Engineer: Which surface of the target does this nanobody cover?

Analyst: It covers a patch of strands and adjoining loops on Gll3466, a protein from the Terrabacteria group. The patch offers small hydrophobic side chains, exposed backbone and a glutamate. The structures and binding changes we discuss all come from computer prediction, with no laboratory measurement.

Engineer: The target sequence is: MASPDENKAVVRRFYEEAYNQKREAVLDEIISPDYLDKGHNPPGQGIEGARQDLKGILAAFEPVHFAIEQLIAEGDTVAVRWTGSGVQVGEFGGMPATGQPVEFSGMSFYRLADGKLVETRNAVNL

The starting nanobody is: EVQLVESGGGVVQPGGSLRLSCVASRITVSNNTMAWYRQTPGNQRDWLATIIKSGQTNYADSVKGRFTVSRDNAKNTVYLQMNSLRPEDTALYYCRDLTDNYWGQGTLVTVSS

Here is the predicted structure of the unmutated complex.
């Protein structure tokens, strides 16, 4: 069973490597085949679901950067308070692109098993 | 360290034109999202124009149709062509690398008779 610190490290890789550095292959290492992103409608599922989420964000924002403001862990759960910044060049969340630099923030909960993300839920402030 | 150096500012009459340049070092402008901002004393920097990696451009409503952002990849330079200048365009103009979050030092544009 991974420690809370090990789980935090996996979540850091999700933000820093997959999103900030655009290293899609990292998802194959850190996302469970059973992964469920409950923050979407319809929910994202598996590694391919996580890949489509990453591609969606990268298509909507150029650039995009996520800063981890707070990262805490207990048991199999990691909670993150984050801020995002970028330029909205595509539609996102039903909002048309303006091409204007934007900032947004949110909170995410991740559950991990065997060092991999198995579930996430998000609340986003736009 | 990334360095952005703006030039081309000066004094121009209303209705005139200027072209600003932003020469970059330690980044490649064609791989980054680059932007222009301006600032009047006592105010926050206002976003004016963005050019992204693909070459897509976007503009603030206040300058749309009058200002054009472009780049010359061989010279690693971003430009802002400013036409039909007005007294309210008087400001310090900054180049910004939005990808790496770096700012230039600014170049002053004064529009007055």

Numbering sequentially along each chain, without an antibody scheme, where do they meet?

Analyst: The binder's T33, in CDR1, hydrogen-bonds to the backbone of target E62 and rests on P63. In CDR2, I52 meets target V89 and N58 meets G99. Framework W47 lies across target G99, Q100 and P101, while L98 in CDR3 touches P63 and P101.

Engineer: What does T33→N/I52→M do to the binder?

Analyst: The modelled interface deteriorates. The mutant has no reliable pose, so its new contacts are unknown. Both substitutions remove β-branched side chains, which may have fitted target P63 and V89 better than more flexible ones, but their effects can't be separated.

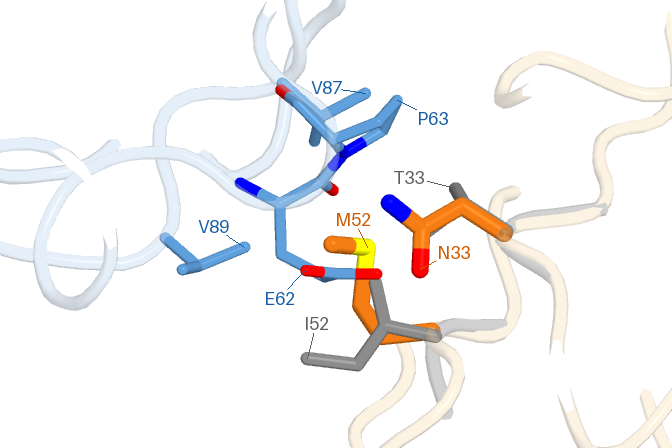
T33→N/I52→M near target E62, P63 and V89, with old side chains gray, new ones orange and target residues blue, as in every close-up. Each close-up shows one of several predicted models, with close polar atoms joined by dashes; some don't hold up in repeat predictions, and the text doesn't count them.

Engineer: And N58→H/T99→F?

Analyst: That pair is predicted to diminish binding. The binder's N58 sits against target G99, and its T99, in CDR3, only grazes P63. Rings may be awkward at either spot, though no trustworthy placement emerges to show it. The starting design remains the running best.

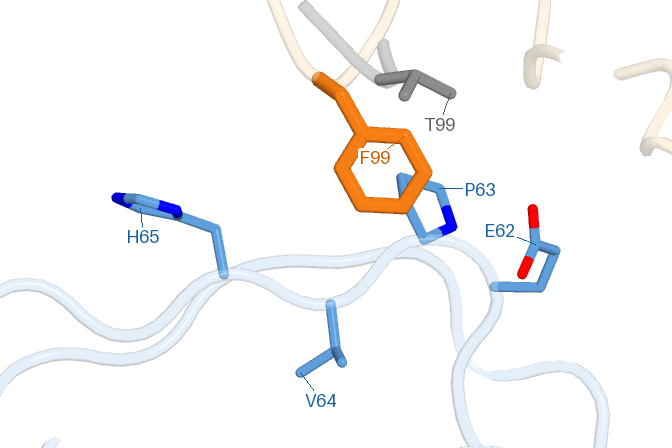
T99→F overlaid on the earlier pose, near target E62, P63, V64 and H65.

Engineer: What about L98→I in CDR3?

Analyst: It is expected to enhance affinity. Isoleucine keeps leucine's contacts with target P63 and P101 and adds V87. The two are equal in size, so branching nearer the backbone probably suits this hydrophobic patch. This mutant becomes the running best.

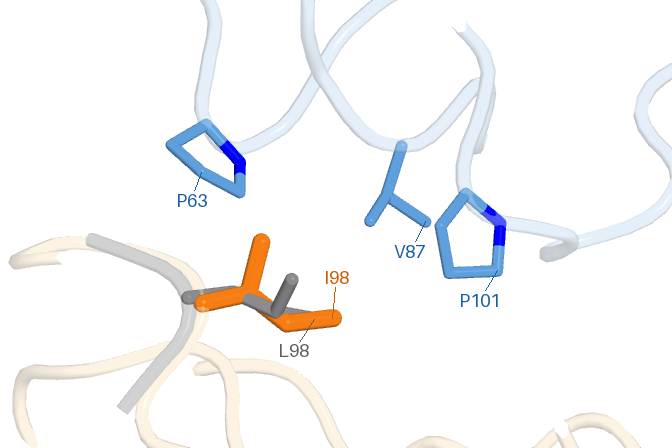
L98→I among target P63, V87 and P101.

Engineer: How does T99→I fare next door?

Analyst: The modelled interface deteriorates sharply. In the running best, the binder's T99 leans on target P63, whereas the isoleucine mutant can't be placed with confidence. A hydrophobic side chain beside proline is chemically reasonable, so the contacts don't explain the loss.

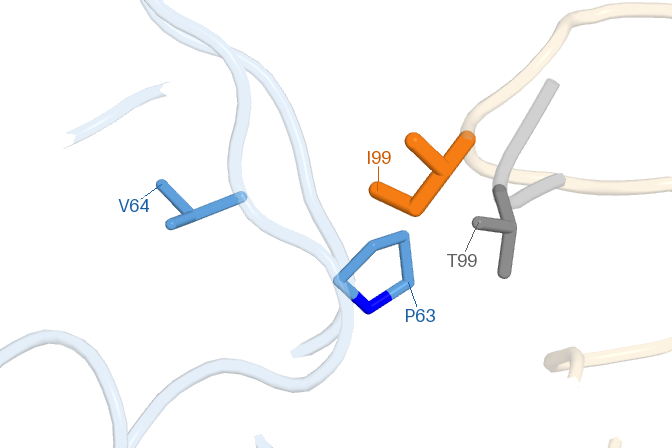
T99→I overlaid on the earlier pose, beside target P63 and V64.

Engineer: What comes of I52→L/Q56→V/T99→V?

Analyst: Together they are predicted to diminish binding greatly. The binder's I52 rests on target V89, Q56 in CDR2 skims the same residue, and T99 meets P63. All three replacements are hydrophobic, like those partners, yet no dependable pose results. Matching polarity seems insufficient here.

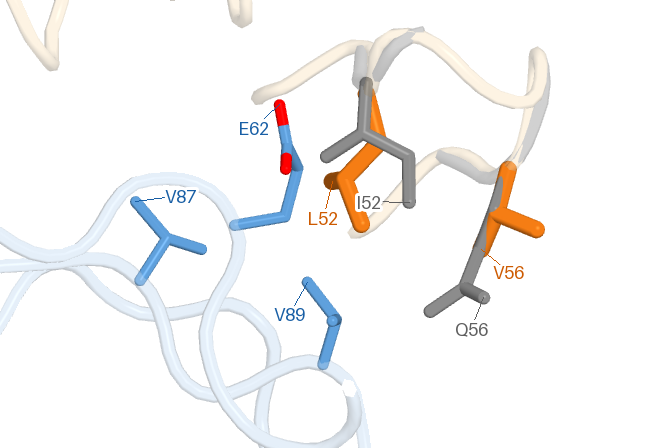
I52→L/Q56→V overlaid on the earlier pose, near target E62, V87 and V89.

Engineer: And T50→S/K53→Y/N58→W, all in CDR2?

Analyst: Expected affinity is much reduced. In the running best, T50 hydrogen-bonds to the backbone of target G99, K53 scarcely reaches E62, and N58 lies against T98 and G99. Tryptophan could crowd that loop, but with three changes and an uncertain pose, this is conjecture.

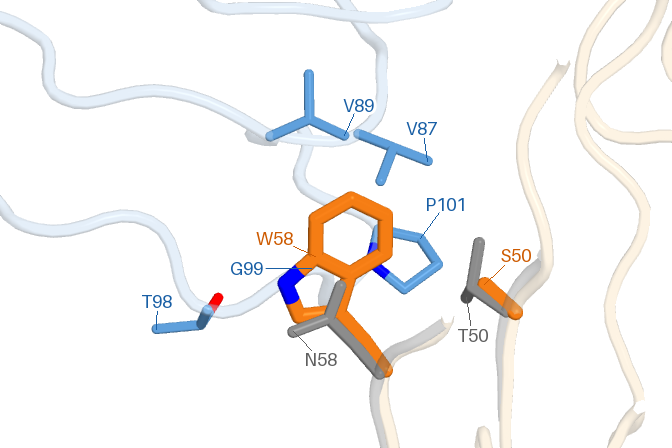
N58→W/T50→S overlaid on the earlier pose, near target V89, T98, G99 and P101.

Engineer: What does N58→L do alone?

Analyst: It is predicted to diminish binding. Leucine replaces a polar amide beside target T98 and G99 with a nonpolar group of similar size. The mutant's position is unresolved, and the old contacts give no clear reason. The running best still carries only L98→I.

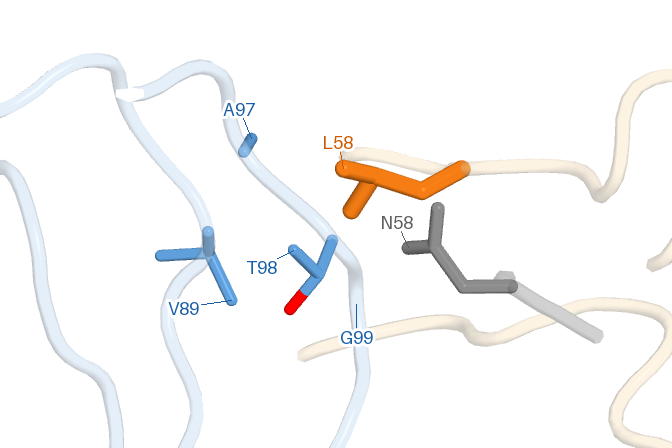
N58→L beside target V89, A97, T98 and G99.

Engineer: How about T33→N/I52→W/N58→T?

Analyst: Here the modelled interface deteriorates badly, and no convincing pose appears. The substitutions affect the binder's contacts with target E62 and P63, with V89, and with T98 and G99, respectively. Tryptophan may be too large against V89, though any of the three could be responsible.

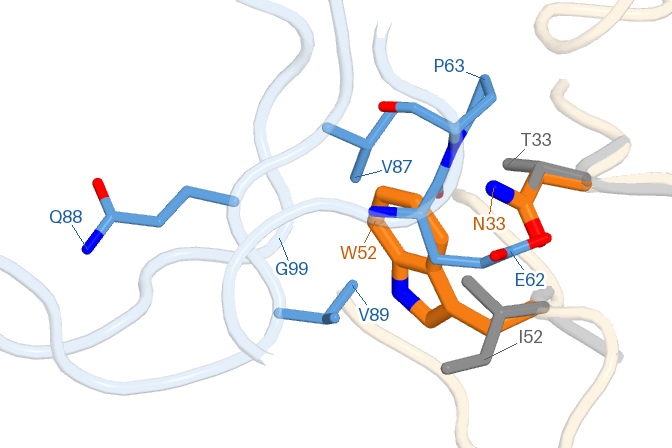
I52→W/T33→N overlaid on the earlier pose, near target E62, P63, V87 and V89.

Engineer: What happens with I52→T/Q56→R/N58→L?

Analyst: The modelled interface improves, giving a new running best. Where isoleucine touched only target V89, T52 keeps that contact and also packs against E62 and hydrogen-bonds to it. Glutamine hardly reached V89, but R56 lies on it, forms a salt bridge with E62 and hydrogen-bonds to the backbone of A59. The binder's L58 leaves target T98, keeps G99 and gains V89 and A97.

Other contacts shift too. The binder's T33 moves from P63 to V87, W47 trades P101 for T98, T50 packs against G99, and I98 loses P63. Since N58→L alone was unfavorable, leucine apparently depends on its new neighbors. Engaging the target's carboxylate plausibly helps, but no single substitution can take the credit.

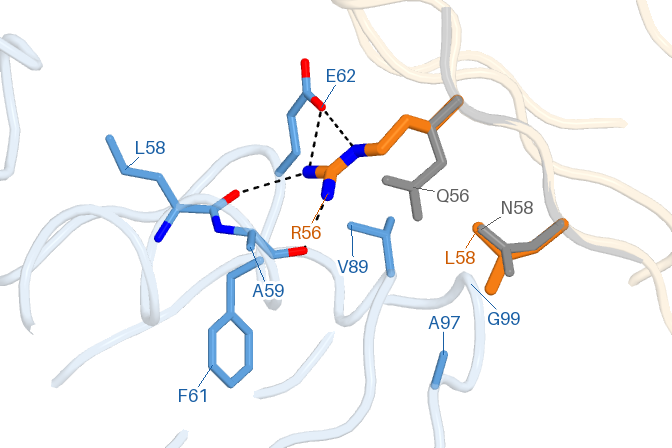
N58→L/Q56→R near target A59, E62, V89, A97 and G99, with the old binder overlaid on the new pose.

Engineer: What does T50→S do to that design?

Analyst: It is expected to reduce affinity substantially. Serine preserves the hydrogen bond to the backbone of target G99 but loses threonine's packing against it. Glycine has no side chain and allows a close approach, so the missing methyl group probably filled useful space.

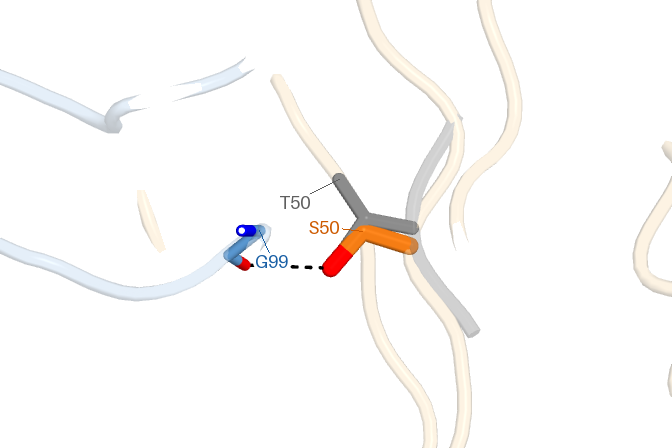
T50→S beside target G99.

Engineer: And T33→Y/K53→N/L58→M?

Analyst: Predicted binding diminishes markedly, with no settled pose. In the running best, T33 touches target V87 and bonds to the E62 backbone, K53 is peripheral, and the binder's L58 meets V89, A97 and G99. Tyrosine might not fit threonine's space, but the cause isn't isolated.

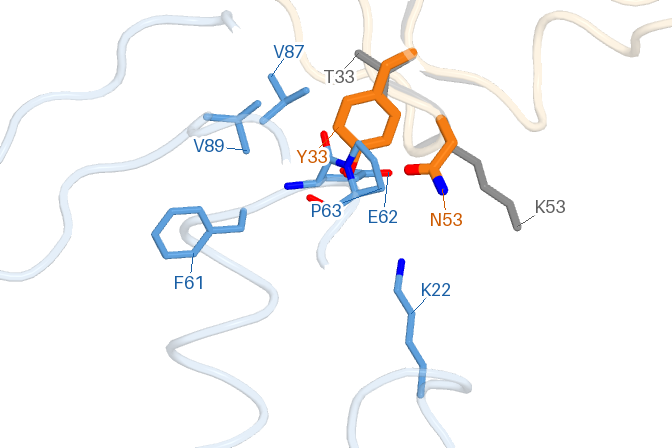
T33→Y/K53→N overlaid on the earlier pose, near target E62, P63, V87 and V89.

Engineer: What about R56→F?

Analyst: The modelled interface deteriorates severely, leaving no credible pose. Phenylalanine might still cover target V89, but it can supply neither arginine's salt bridge to E62 nor its hydrogen bond to the A59 backbone. That suggests the charged tip matters.

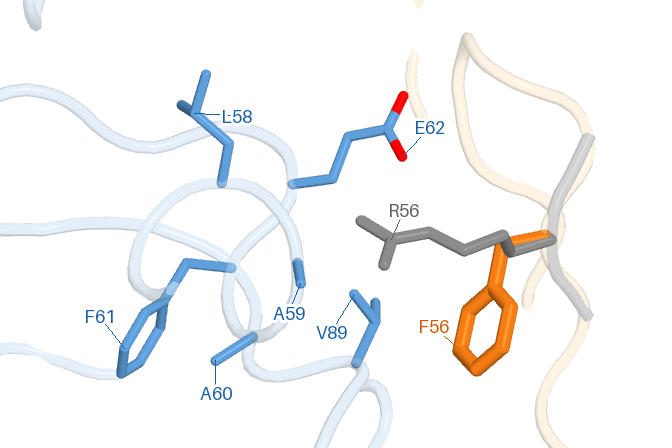
R56→F overlaid on the earlier pose, near target A59, E62 and V89.

Engineer: How does T52→D/S54→V turn out?

Analyst: This mutant is expected to reduce affinity steeply. Both original residues hydrogen-bond to target E62, with S54 in CDR2 using its backbone as well as its side chain. Aspartate would put negative charge beside the glutamate, and valine has no hydroxyl. Either could explain the result, although the mutant's pose is too uncertain to check.

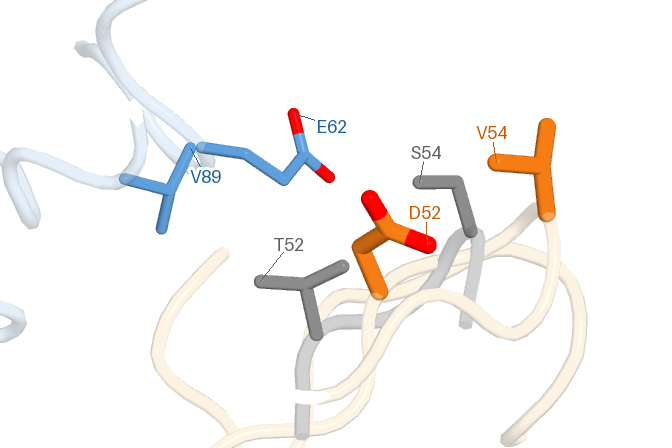
T52→D/S54→V beside target E62 and V89.

Engineer: And L58→V/T99→I?

Analyst: The pair is predicted to boost binding and is carried forward as the running best. The binder's V58 keeps target V89 and G99 while giving up A97. Threonine at binder position 99 was only brushing P63, and isoleucine now packs against both P63 and V87. Meanwhile, T33 loses its hydrogen bond to the E62 backbone.

T99→I alone was strongly unfavorable in an earlier design. The remodelled CDR2, the smaller valine or both may let it fit now, so a substitution's value seems to depend on its surroundings.

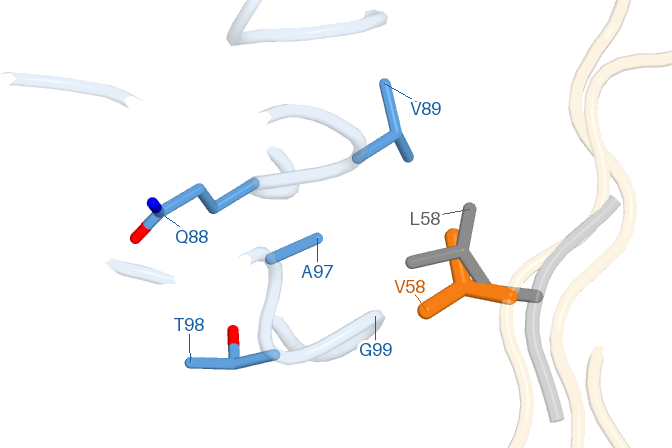
L58→V near target V89, A97, T98 and G99.

Engineer: What does R56→F do in this background?

Analyst: Again the modelled interface deteriorates sharply, and the binder can't be reliably positioned. Arginine here rests on target A59, hydrogen-bonds to the backbones of target L58 and A59 in a helix, and pairs with E62. The same result in two backgrounds supports a need for those polar interactions.

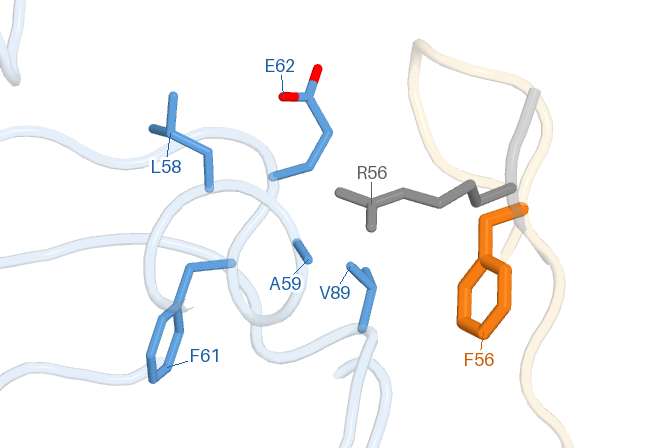
R56→F near target L58, A59, E62 and V89.

Engineer: And T52→H?

Analyst: Histidine is predicted to diminish binding considerably. Threonine touches target V89 and E62 while hydrogen-bonding to the latter. Histidine can also donate a hydrogen bond, but its ring may be too bulky for the gap. No firm pose is available to confirm that.

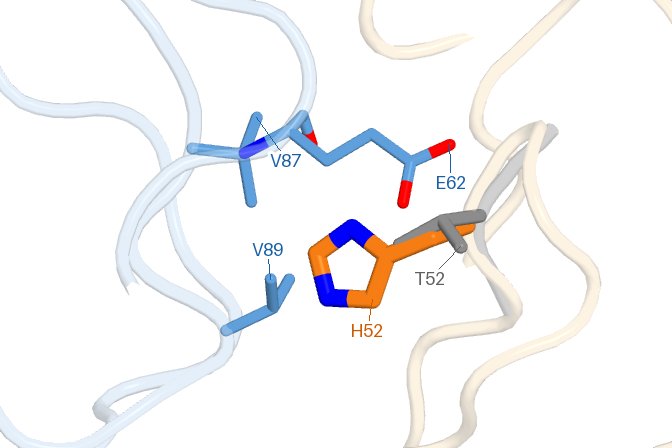
T52→H overlaid on the earlier pose, near target E62, V87 and V89.

Engineer: What follows from S54→G/R56→Q/I99→V?

Analyst: Expected affinity is reduced by a wide margin, and the pose becomes uncertain. Glycine removes a hydroxyl that bonds to target E62, glutamine removes the charge that pairs with it, and valine shortens the side chain reaching P63 and V87. Each could contribute.

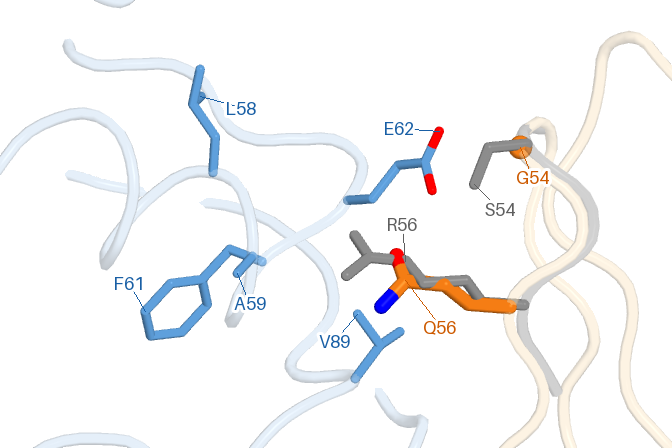
R56→Q/S54→G near target L58, A59, E62 and V89.

Engineer: How about T33→I/I99→V?

Analyst: The modelled interface deteriorates heavily. Binder position 33 switches from target V87 to P63, while V99 makes no consistent contact where isoleucine reached both. Valine may be too short, or I33 may displace it. The running best is unchanged.

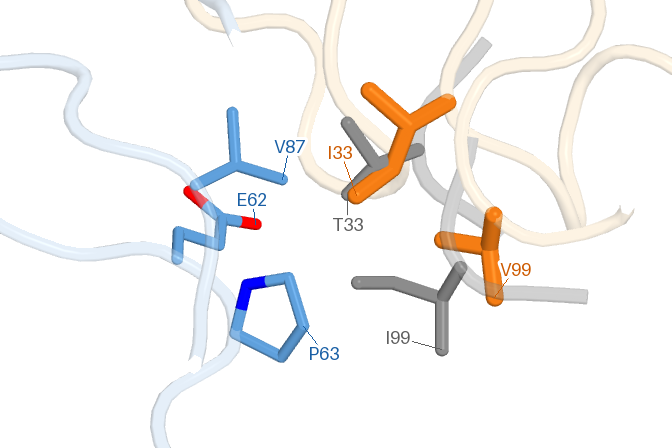
T33→I/I99→V beside target E62, P63 and V87.

Engineer: Which design comes out best overall?

Analyst: The one carrying I52→T/Q56→R/N58→V/L98→I/T99→I. It is predicted to bind far better than the start, although confidence in its modelled interface is moderate.

Its sequence is: EVQLVESGGGVVQPGGSLRLSCVASRITVSNNTMAWYRQTPGNQRDWLATITKSGRTVYADSVKGRFTVSRDNAKNTVYLQMNSLRPEDTALYYCRDIIDNYWGQGTLVTVSS

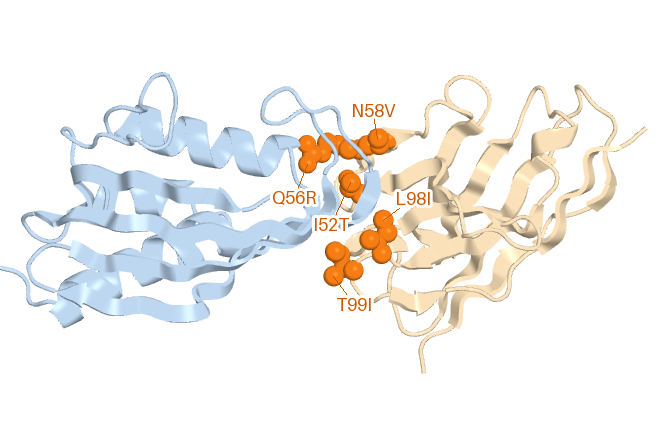
The whole final complex, with the target pale blue, the binder pale orange and side chains that differ from the start as orange spheres.

Engineer: So what does this target want from a binder?

Analyst: The predictions favor a polar cluster around target E62, with small hydroxyl side chains at binder positions 52 and 54 and an arginine at 56 that also reaches the nearby helix backbone. Along the target's G99 loop, they favor threonine at 50, for both its hydroxyl and its methyl, alongside W47 and a compact valine at 58 that also touches V89. Isoleucines at binder positions 98 and 99 cover target P63, V87 and P101, with T33 beside V87, though I99 is favored only with the remodelled CDR2.

The predictions argue most directly against trimming T50 to serine, putting histidine at 52 or exchanging R56 for phenylalanine. Less certainly, since these changes come in combinations, they disfavor negative charge next to target E62, shortening I99, replacing T33, and large rings at binder positions 52 and 58.